A histidine on a loop between helices is the landmark of this site on the group 2 truncated hemoglobin GlbO. The binder is an antibody Fv. All structures and changes in binding described here come from computer prediction, with nothing measured at the bench.

Target sequence: MSQMSVEELYEHLGEDQLQRLIAAFYSRVKSDDILRPMYPADDFSGAEYRLKEFLVYRLGGPQRYLEERGHPALRMRHAPFAIDQSARDRWIELMNQAMLEVDLPTEAAEILKSFFDQMATFLINRAG

Starting design: VH: EVQLVQSGAEVKKPGASVKVSCKASGYTFTIYFMHWVRQAPGQGLEWIGGIYPGVGRTFYRRKFQGRVTMTADTSTSTVYMELSSLRSEDTAVYYCARIDEFTHFNMHYWGQGTLVTVSS VL: DVQVTQSPSSLSASVGDRVTITCRSSQSIDDGYNFNFFSWYLHKPGKAPQLLIYEVSRRASGVPDRFSGSGSGTDFTLTISSLQPEDFATYYCQQFDGNVGTFGQGTKVEIK

This is the structural model for those sequences.
Amino acid sequence: MSQMSVEELYEHLGEDQLQRLIAAFYSRVKSDDILRPMYPADDFSGAEYRLKEFLVYRLGGPQRYLEERGHPALRMRHAPFAIDQSARDRWIELMNQAMLEVDLPTEAAEILKSFFDQMATFLINRAG
Amino acid sequence: EVQLVQSGAEVKKPGASVKVSCKASGYTFTIYFMHWVRQAPGQGLEWIGGIYPGVGRTFYRRKFQGRVTMTADTSTSTVYMELSSLRSEDTAVYYCARIDEFTHFNMHYWGQGTLVTVSS
Amino acid sequence: DVQVTQSPSSLSASVGDRVTITCRSSQSIDDGYNFNFFSWYLHKPGKAPQLLIYEVSRRASGVPDRFSGSGSGTDFTLTISSLQPEDFATYYCQQFDGNVGTFGQGTKVEIK
């Protein structure tokens, strides 16, 4: 039996569950000493929306992110992910806590966790 | 697993148009930007442009603006590059190339190339 | 569009030699986080180009560690620490300016 790909996750999770995940993540960011200062003080909900729309696109959902933002060059690489090592590690920590809070199907949760871990490892390899 | 298979070689006369296809398999076609690059005989690589296949958004190098059109057919997972008003200088091998999964500007997966010859 | 000047245009070298290729961009592309979209490719006749280095210094999957990239601002370098028989090829740098890419003219590395 073939395993589900990361690009099939939107079909299984849906918009509402992804929104709940991202809301849970951002509720933790609000009080985090490392991550909170990295986010725009007066546009926190905008940052939350952009991460959700990026994930919706990346996981195989509607591509509103591409339509609204055009070519997702440097902005895409920086907005949804940690910028330095300590921020990156904290981002993964808080996202994992958010994933535990929401009721994701087990297979989808494991695929999504692997996707986030691979992305963080990719960034670490650039520094090493 | 990622495969990009391009259409066969073409011979064209000056002033004509050519449409090269690039059929993708082994990945989710609509997620990843597709680049087009060419190399004329004895010359270096030259970036032409690219397309996001899901929404049809294109980016072209200024030199080709007005002569190139890139389109995608999601039902066949195929990207097309059409170059019009051909000149002898357009004789080249044309490549499609797909980005890596975490960046949008590297060209990690390449098609086999399509030779386009423009001669009178 | 950005102009990218690559040097040398060709060089002759022996197996085991250290090889250095440089590119200079007409403008600096800096996203404020020390990332740069500068890449290096290897190309052999009759084959598709192969990505070697992306984002200045990151090796692509499967690329041997004898290949390294460095640079910042407008000046970038590819180094091959110990040239192997399969490394005789033409090398190209490329920079993206956010929307479009520009290749250098290429450096042909030939056996001495």

Antibody residues are marked heavy or light and numbered sequentially along each chain; all others, including that histidine, His71, belong to the target. Each design is made from the best one so far, called the parent, and compared with it.

Q: What follows from changing heavy isoleucine 31 to lysine and light phenylalanine 35 to leucine?

A: Predicted binding is sharply reduced. In the parent, heavy Ile31 in CDR-H1 rests against target Glu7, Tyr57 and Arg58, while light Phe35 in CDR-L1 meets His78. Lysine may be unwelcome beside an arginine, but the design has no reliable pose to confirm this.

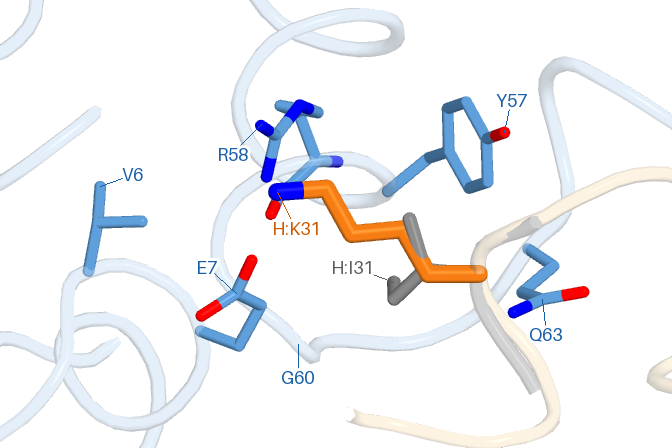
Heavy isoleucine 31 to lysine is overlaid near target Glu7, Tyr57 and Arg58, with the old side chain gray, the new one orange and the target blue. Here and below, any dashes link polar atoms that lie close in one sampled model; the text goes by what most predictions agree on, which may be fewer bonds.

Q: How about heavy tyrosine 52 to arginine, heavy valine 55 to isoleucine and light asparagine 34 to phenylalanine?

A: The set is predicted to be very damaging, and its placement is uncertain. In the parent's CDR-H2, heavy Tyr52 hydrogen-bonds to His71 and lies against Leu66 and Pro72, while heavy Val55 touches Gln63, Leu66 and Glu67. Light Asn34 has no consistent partner, so disruption of CDR-H2 seems the likelier cause.

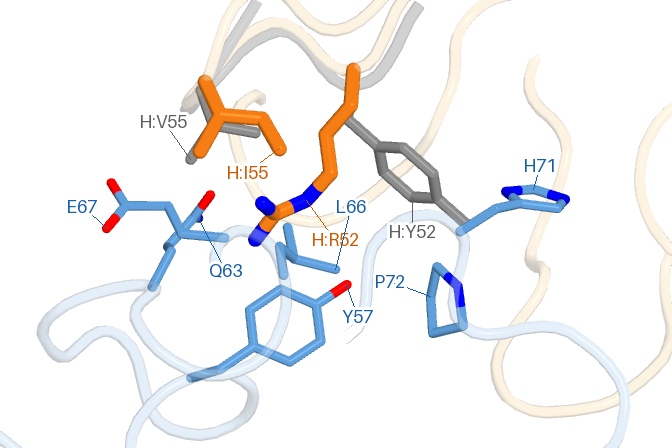
Heavy tyrosine 52 to arginine and heavy valine 55 to isoleucine are overlaid near Leu66, Glu67 and His71.

Q: What is the effect of heavy valine 55 to threonine, heavy glutamate 101 to phenylalanine and light tyrosine 33 to leucine?

A: Together they are predicted to be strongly harmful. The edits reach the packing around Leu66, a residue whose backbone bonds to target Arg58, and an aromatic contact with His78. Without a dependable model of the complex, the cause stays open.

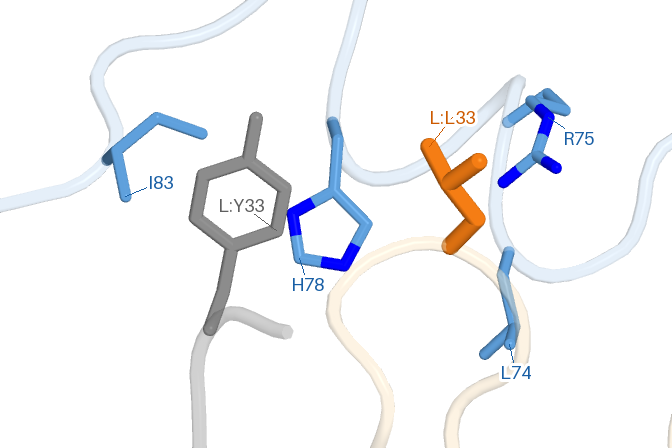
Light tyrosine 33 to leucine is overlaid near Leu74, Arg75 and His78.

Q: What happens with light arginine 58 to lysine and light glycine 98 to serine?

A: Predicted binding is greatly reduced, with no clear pose. The parent's light Arg58, in CDR-L2, hydrogen-bonds to the backbone of Phe122 and Leu123, whereas light Gly98 in CDR-L3 only grazes His71. Lysine may be unable to reproduce those bonds in this setting.

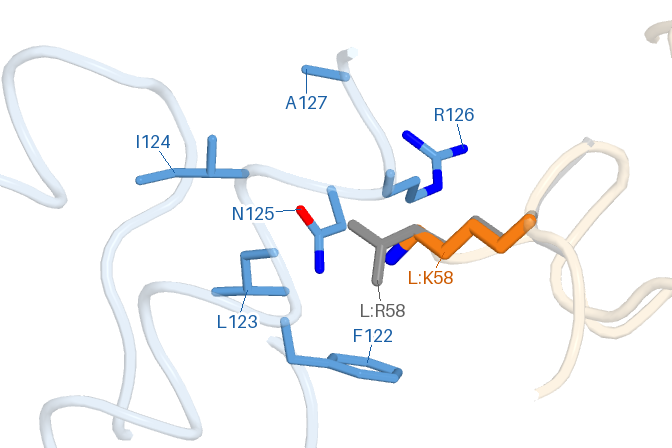
Light arginine 58 to lysine is overlaid near Phe122, Leu123 and Ile124.

Q: How does the design with light aspartate 31 to asparagine and light glycine 98 to glutamate fare?

A: Predicted binding is greatly improved, and this becomes the parent. Light Asp31 contacts Leu74 and His78, but its neutral replacement lies against Met76. Light Phe37 also gains Met76 and light Phe35 gains Arg75, while heavy Tyr52 loses Pro72. Light Glu98 hardly reaches His71, which points toward a better seating of CDR-L1, though neither edit is tested alone.

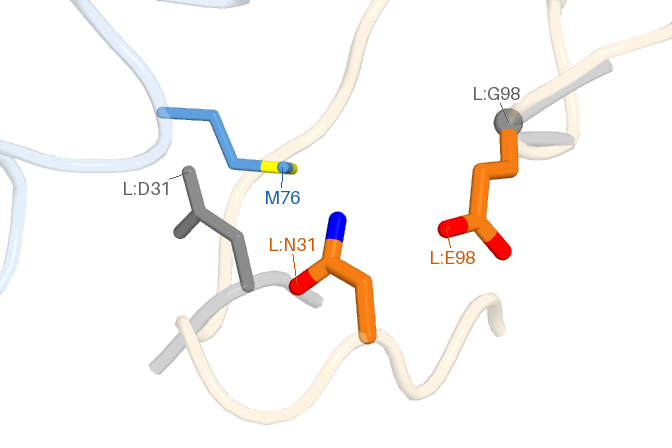
Light aspartate 31 to asparagine and light glycine 98 to glutamate are overlaid, with Met76 drawn.

Q: What comes of light glutamate 55 to tryptophan and light asparagine 99 to glutamine?

A: The pair is predicted to be tolerated, with no real gain, so the parent stays. Light position 55 trades a salt bridge with Arg75 for packing against Leu123, and light position 99 remains at the fringe of His71. The pose shifts, and contacts gained may offset those lost.

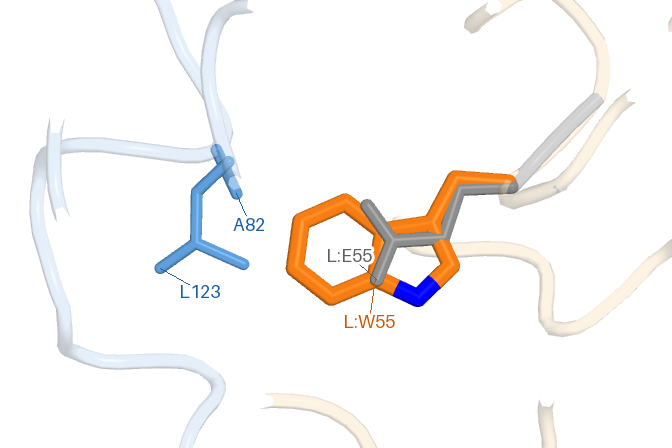
Light glutamate 55 to tryptophan is overlaid near Ala82 and Leu123.

Q: What about heavy glutamate 101 to phenylalanine, heavy histidine 104 to glutamine and light arginine 58 to lysine?

A: These edits are predicted to be very harmful, and no trustworthy pose emerges. In the parent's CDR-H3, heavy Glu101 forms a salt bridge with target Arg58 and heavy His104 sits against Pro72 and Ala73; light Arg58 lies by Arg75. Phenylalanine cannot keep that salt bridge, which may be part of the cost.

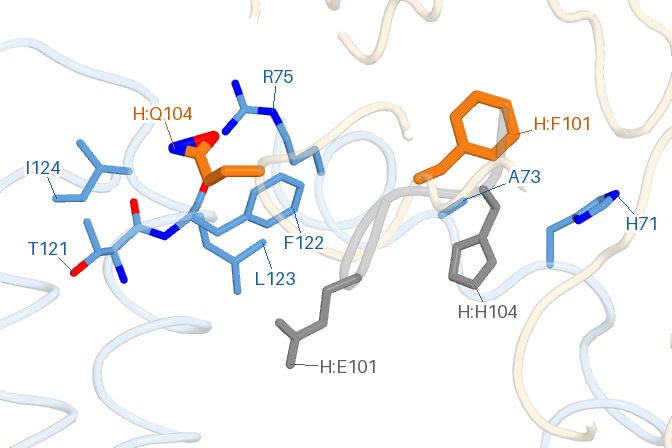
Heavy histidine 104 to glutamine and heavy glutamate 101 to phenylalanine are overlaid, with His71, Ala73 and Phe122 drawn.

Q: What results from light glutamate 98 to serine and light asparagine 99 to glutamate?

A: The pair is predicted to be helpful and is carried forward. In effect, a negative charge moves one place along CDR-L3. Both positions only skim His71 before and after, so the contacts do not explain the gain.

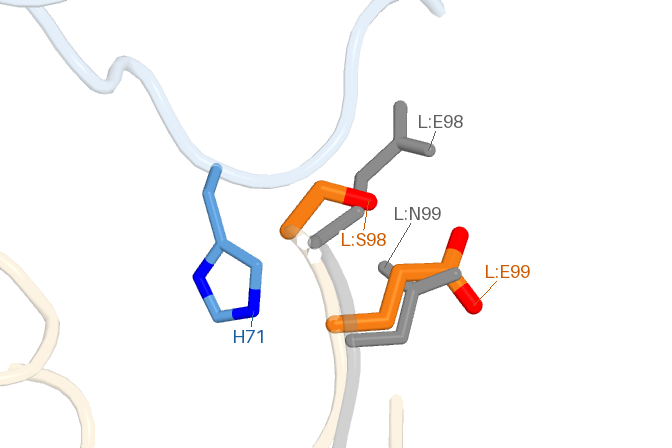
Light glutamate 98 to serine and light asparagine 99 to glutamate appear with His71.

Q: How do heavy isoleucine 99 to glycine, heavy histidine 104 to glutamate and light arginine 58 to lysine perform?

A: Predicted binding is improved, giving a new parent. Heavy Glu104 keeps the His71 contact and the hydrogen bond to the Ala73 backbone, but leaves Pro72. Light Lys58 loses a bond to Ile124 and stays near the like-charged Arg75 without pressing on it. Heavy position 99 has no stable contact either way, though glycine might let CDR-H3 settle differently. Heavy Phe102 exchanges Gln118 for Leu74, light Phe37 gains Ala73, and the light Glu99 backbone bonds to His71.

This parent carries both light Lys58 and light Ser98, a pair predicted to be very damaging in the starting design. Their effect evidently depends on the surrounding sequence.

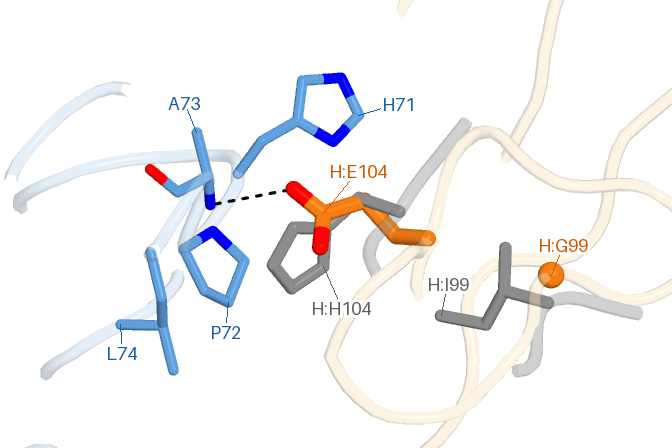
Heavy histidine 104 to glutamate and heavy isoleucine 99 to glycine appear with His71, Pro72, Ala73 and Leu74.

Q: What follows from heavy phenylalanine 59 to asparagine, heavy glutamate 104 to isoleucine and light phenylalanine 35 to glutamate?

A: The combination is predicted to be severely damaging. Heavy Asn59 scarcely reaches His71, heavy Phe33 loses it too, and heavy Ile104 has no polar side chain to bond with Ala73. Light Glu35 gains hydrogen bonds to the backbone of Arg75 and Met76 but gives up Ala79. A looser enclosure of His71 plausibly contributes.

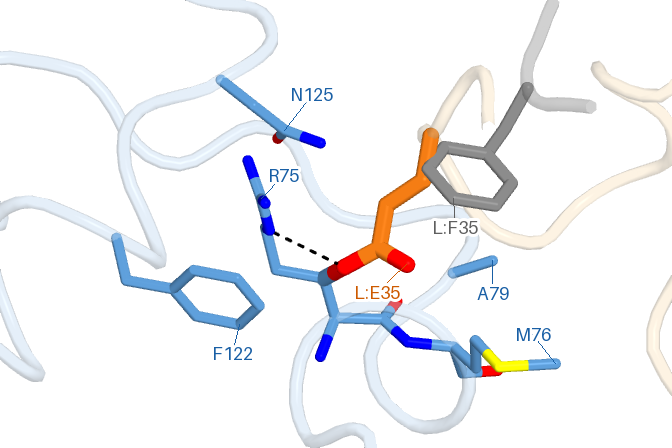
Light phenylalanine 35 to glutamate appears with Arg75, Met76 and Ala79.

Q: What happens with heavy phenylalanine 102 to tryptophan and light phenylalanine 35 to tryptophan?

A: Predicted binding is essentially unchanged, and the parent is kept. Heavy Trp102 retains Leu74, Phe115, Met119 and Phe122 and adds target Arg58 and Gln118. Light Trp35 keeps Arg75, Met76 and Ala79. Both places seem to have room for a larger ring, yet added contact need not mean added benefit.

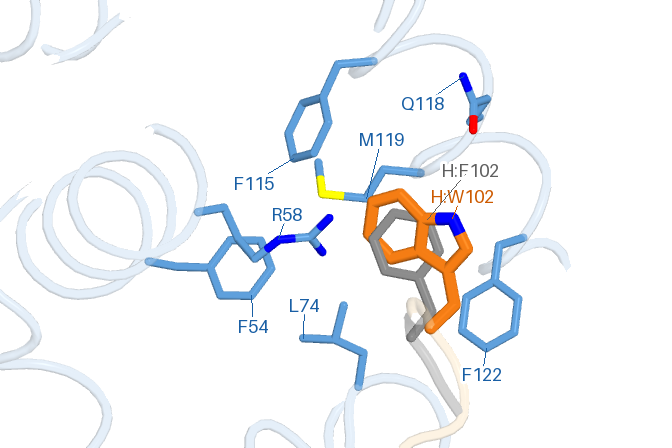
Heavy phenylalanine 102 to tryptophan appears with Leu74, Phe115, Met119 and Phe122.

Q: How about heavy phenylalanine 33 to tyrosine and light glutamate 99 to glycine?

A: Predicted binding is much reduced, and the antibody cannot be placed reliably. Both parent residues meet His71, heavy Phe33 by packing and light Glu99 through its backbone. The added hydroxyl may crowd the histidine, or glycine may loosen CDR-L3.

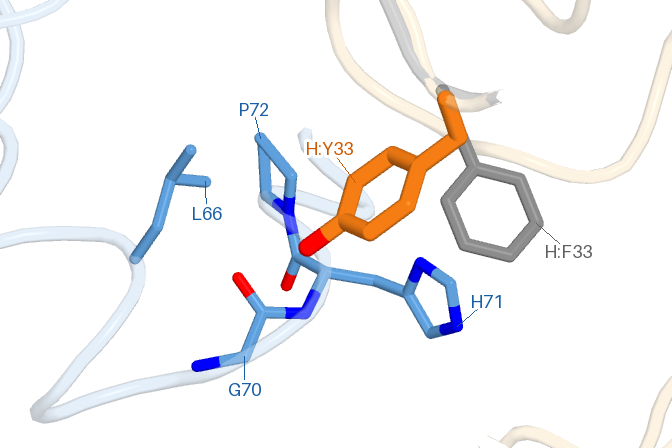
Heavy phenylalanine 33 to tyrosine is overlaid near Gly70, His71 and Pro72.

Q: What is the effect of heavy glutamate 101 to phenylalanine and heavy glutamate 104 to glutamine?

A: These edits are predicted to be harmful. In a shifted pose, heavy Phe101 reaches Val6, Glu7 and Phe115 but forfeits the salt bridge to target Arg58. Heavy Gln104 leaves His71 and Ala73. Every design with heavy Phe101 falls behind its parent, suggesting that the charge matters, although other edits always accompany it.

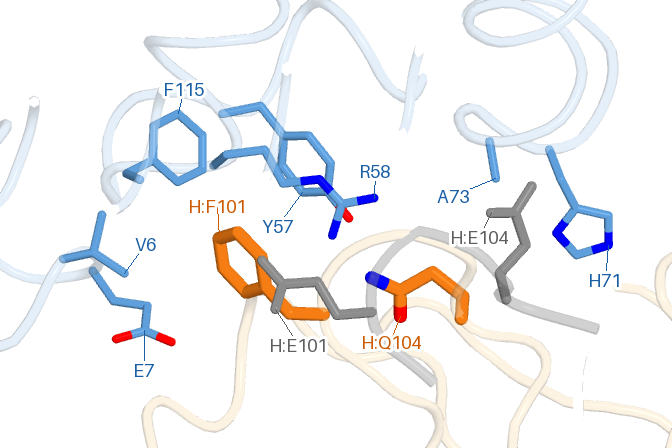
Heavy glutamate 101 to phenylalanine and heavy glutamate 104 to glutamine appear with target Glu7, Arg58, His71 and Ala73.

Q: What comes of heavy arginine 57 to valine, heavy glutamate 104 to glutamine and light serine 98 to lysine?

A: The trio is predicted to be highly damaging, leaving the pose unresolved. In the parent, heavy Arg57 hydrogen-bonds to the backbone of Leu66 and Glu67, which a valine side chain cannot do. The other edits may disturb the Ala73 bond and bring positive charge toward His71.

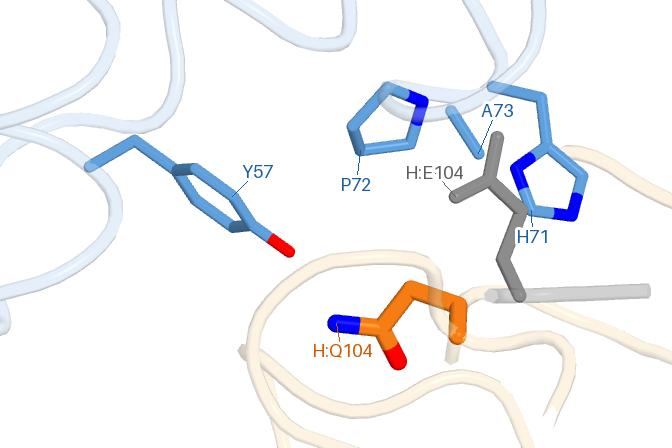
Heavy glutamate 104 to glutamine appears with His71, Pro72 and Ala73.

Q: How does the design with heavy phenylalanine 59 to leucine and light phenylalanine 37 to tyrosine fare?

A: Predicted binding is reduced. Heavy Leu59 still touches His71, and light Tyr37 adds hydrogen bonds to the backbone of Ala73 and Met76, so the contacts offer no clear reason. Leucine may suit histidine less than a flat ring does, or burying the hydroxyl may cost more than its bonds return.

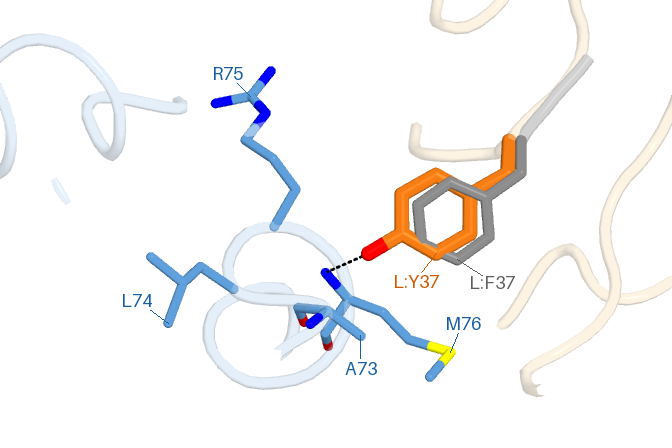
Light phenylalanine 37 to tyrosine appears with Ala73, Arg75 and Met76.

The best design overall is the parent formed by adding heavy Gly99, heavy Glu104 and light Lys58 to light Asn31, light Ser98 and light Glu99. Its interface is modelled with confidence, and its predicted binding is greatly improved over the start.

Final design: VH: EVQLVQSGAEVKKPGASVKVSCKASGYTFTIYFMHWVRQAPGQGLEWIGGIYPGVGRTFYRRKFQGRVTMTADTSTSTVYMELSSLRSEDTAVYYCARGDEFTEFNMHYWGQGTLVTVSS VL: DVQVTQSPSSLSASVGDRVTITCRSSQSIDNGYNFNFFSWYLHKPGKAPQLLIYEVSKRASGVPDRFSGSGSGTDFTLTISSLQPEDFATYYCQQFDSEVGTFGQGTKVEIK

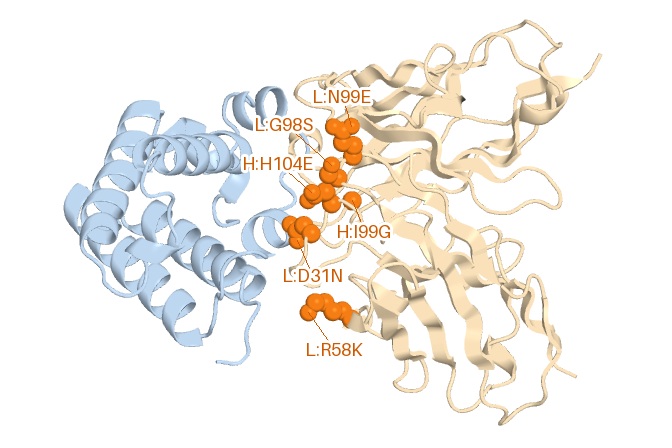
The whole final complex shows the target in pale blue, the binder in pale orange and the side chains that differ from the start as orange spheres.

The predictions favor a binder that surrounds His71 with aromatic rings at heavy positions 33, 52, 59 and 105, and lays a large aromatic at heavy 102 against Leu74, Phe115, Met119 and Phe122. They favor nonpolar packing at heavy 31 and 55, and neutral light Asn31 alongside aromatic light 35 and 37 near Met76. The preferred polar partners are heavy Glu101 for target Arg58, heavy Glu104 for the Ala73 backbone and heavy Arg57 for the backbone of Leu66 and Glu67. The salt bridge from light Glu55 appears replaceable.

Because the edits come in groups, the cautions are inferences: avoid altering the rings around His71, placing positive charge beside target Arg58, or trading those heavy-chain polar partners for hydrophobic side chains.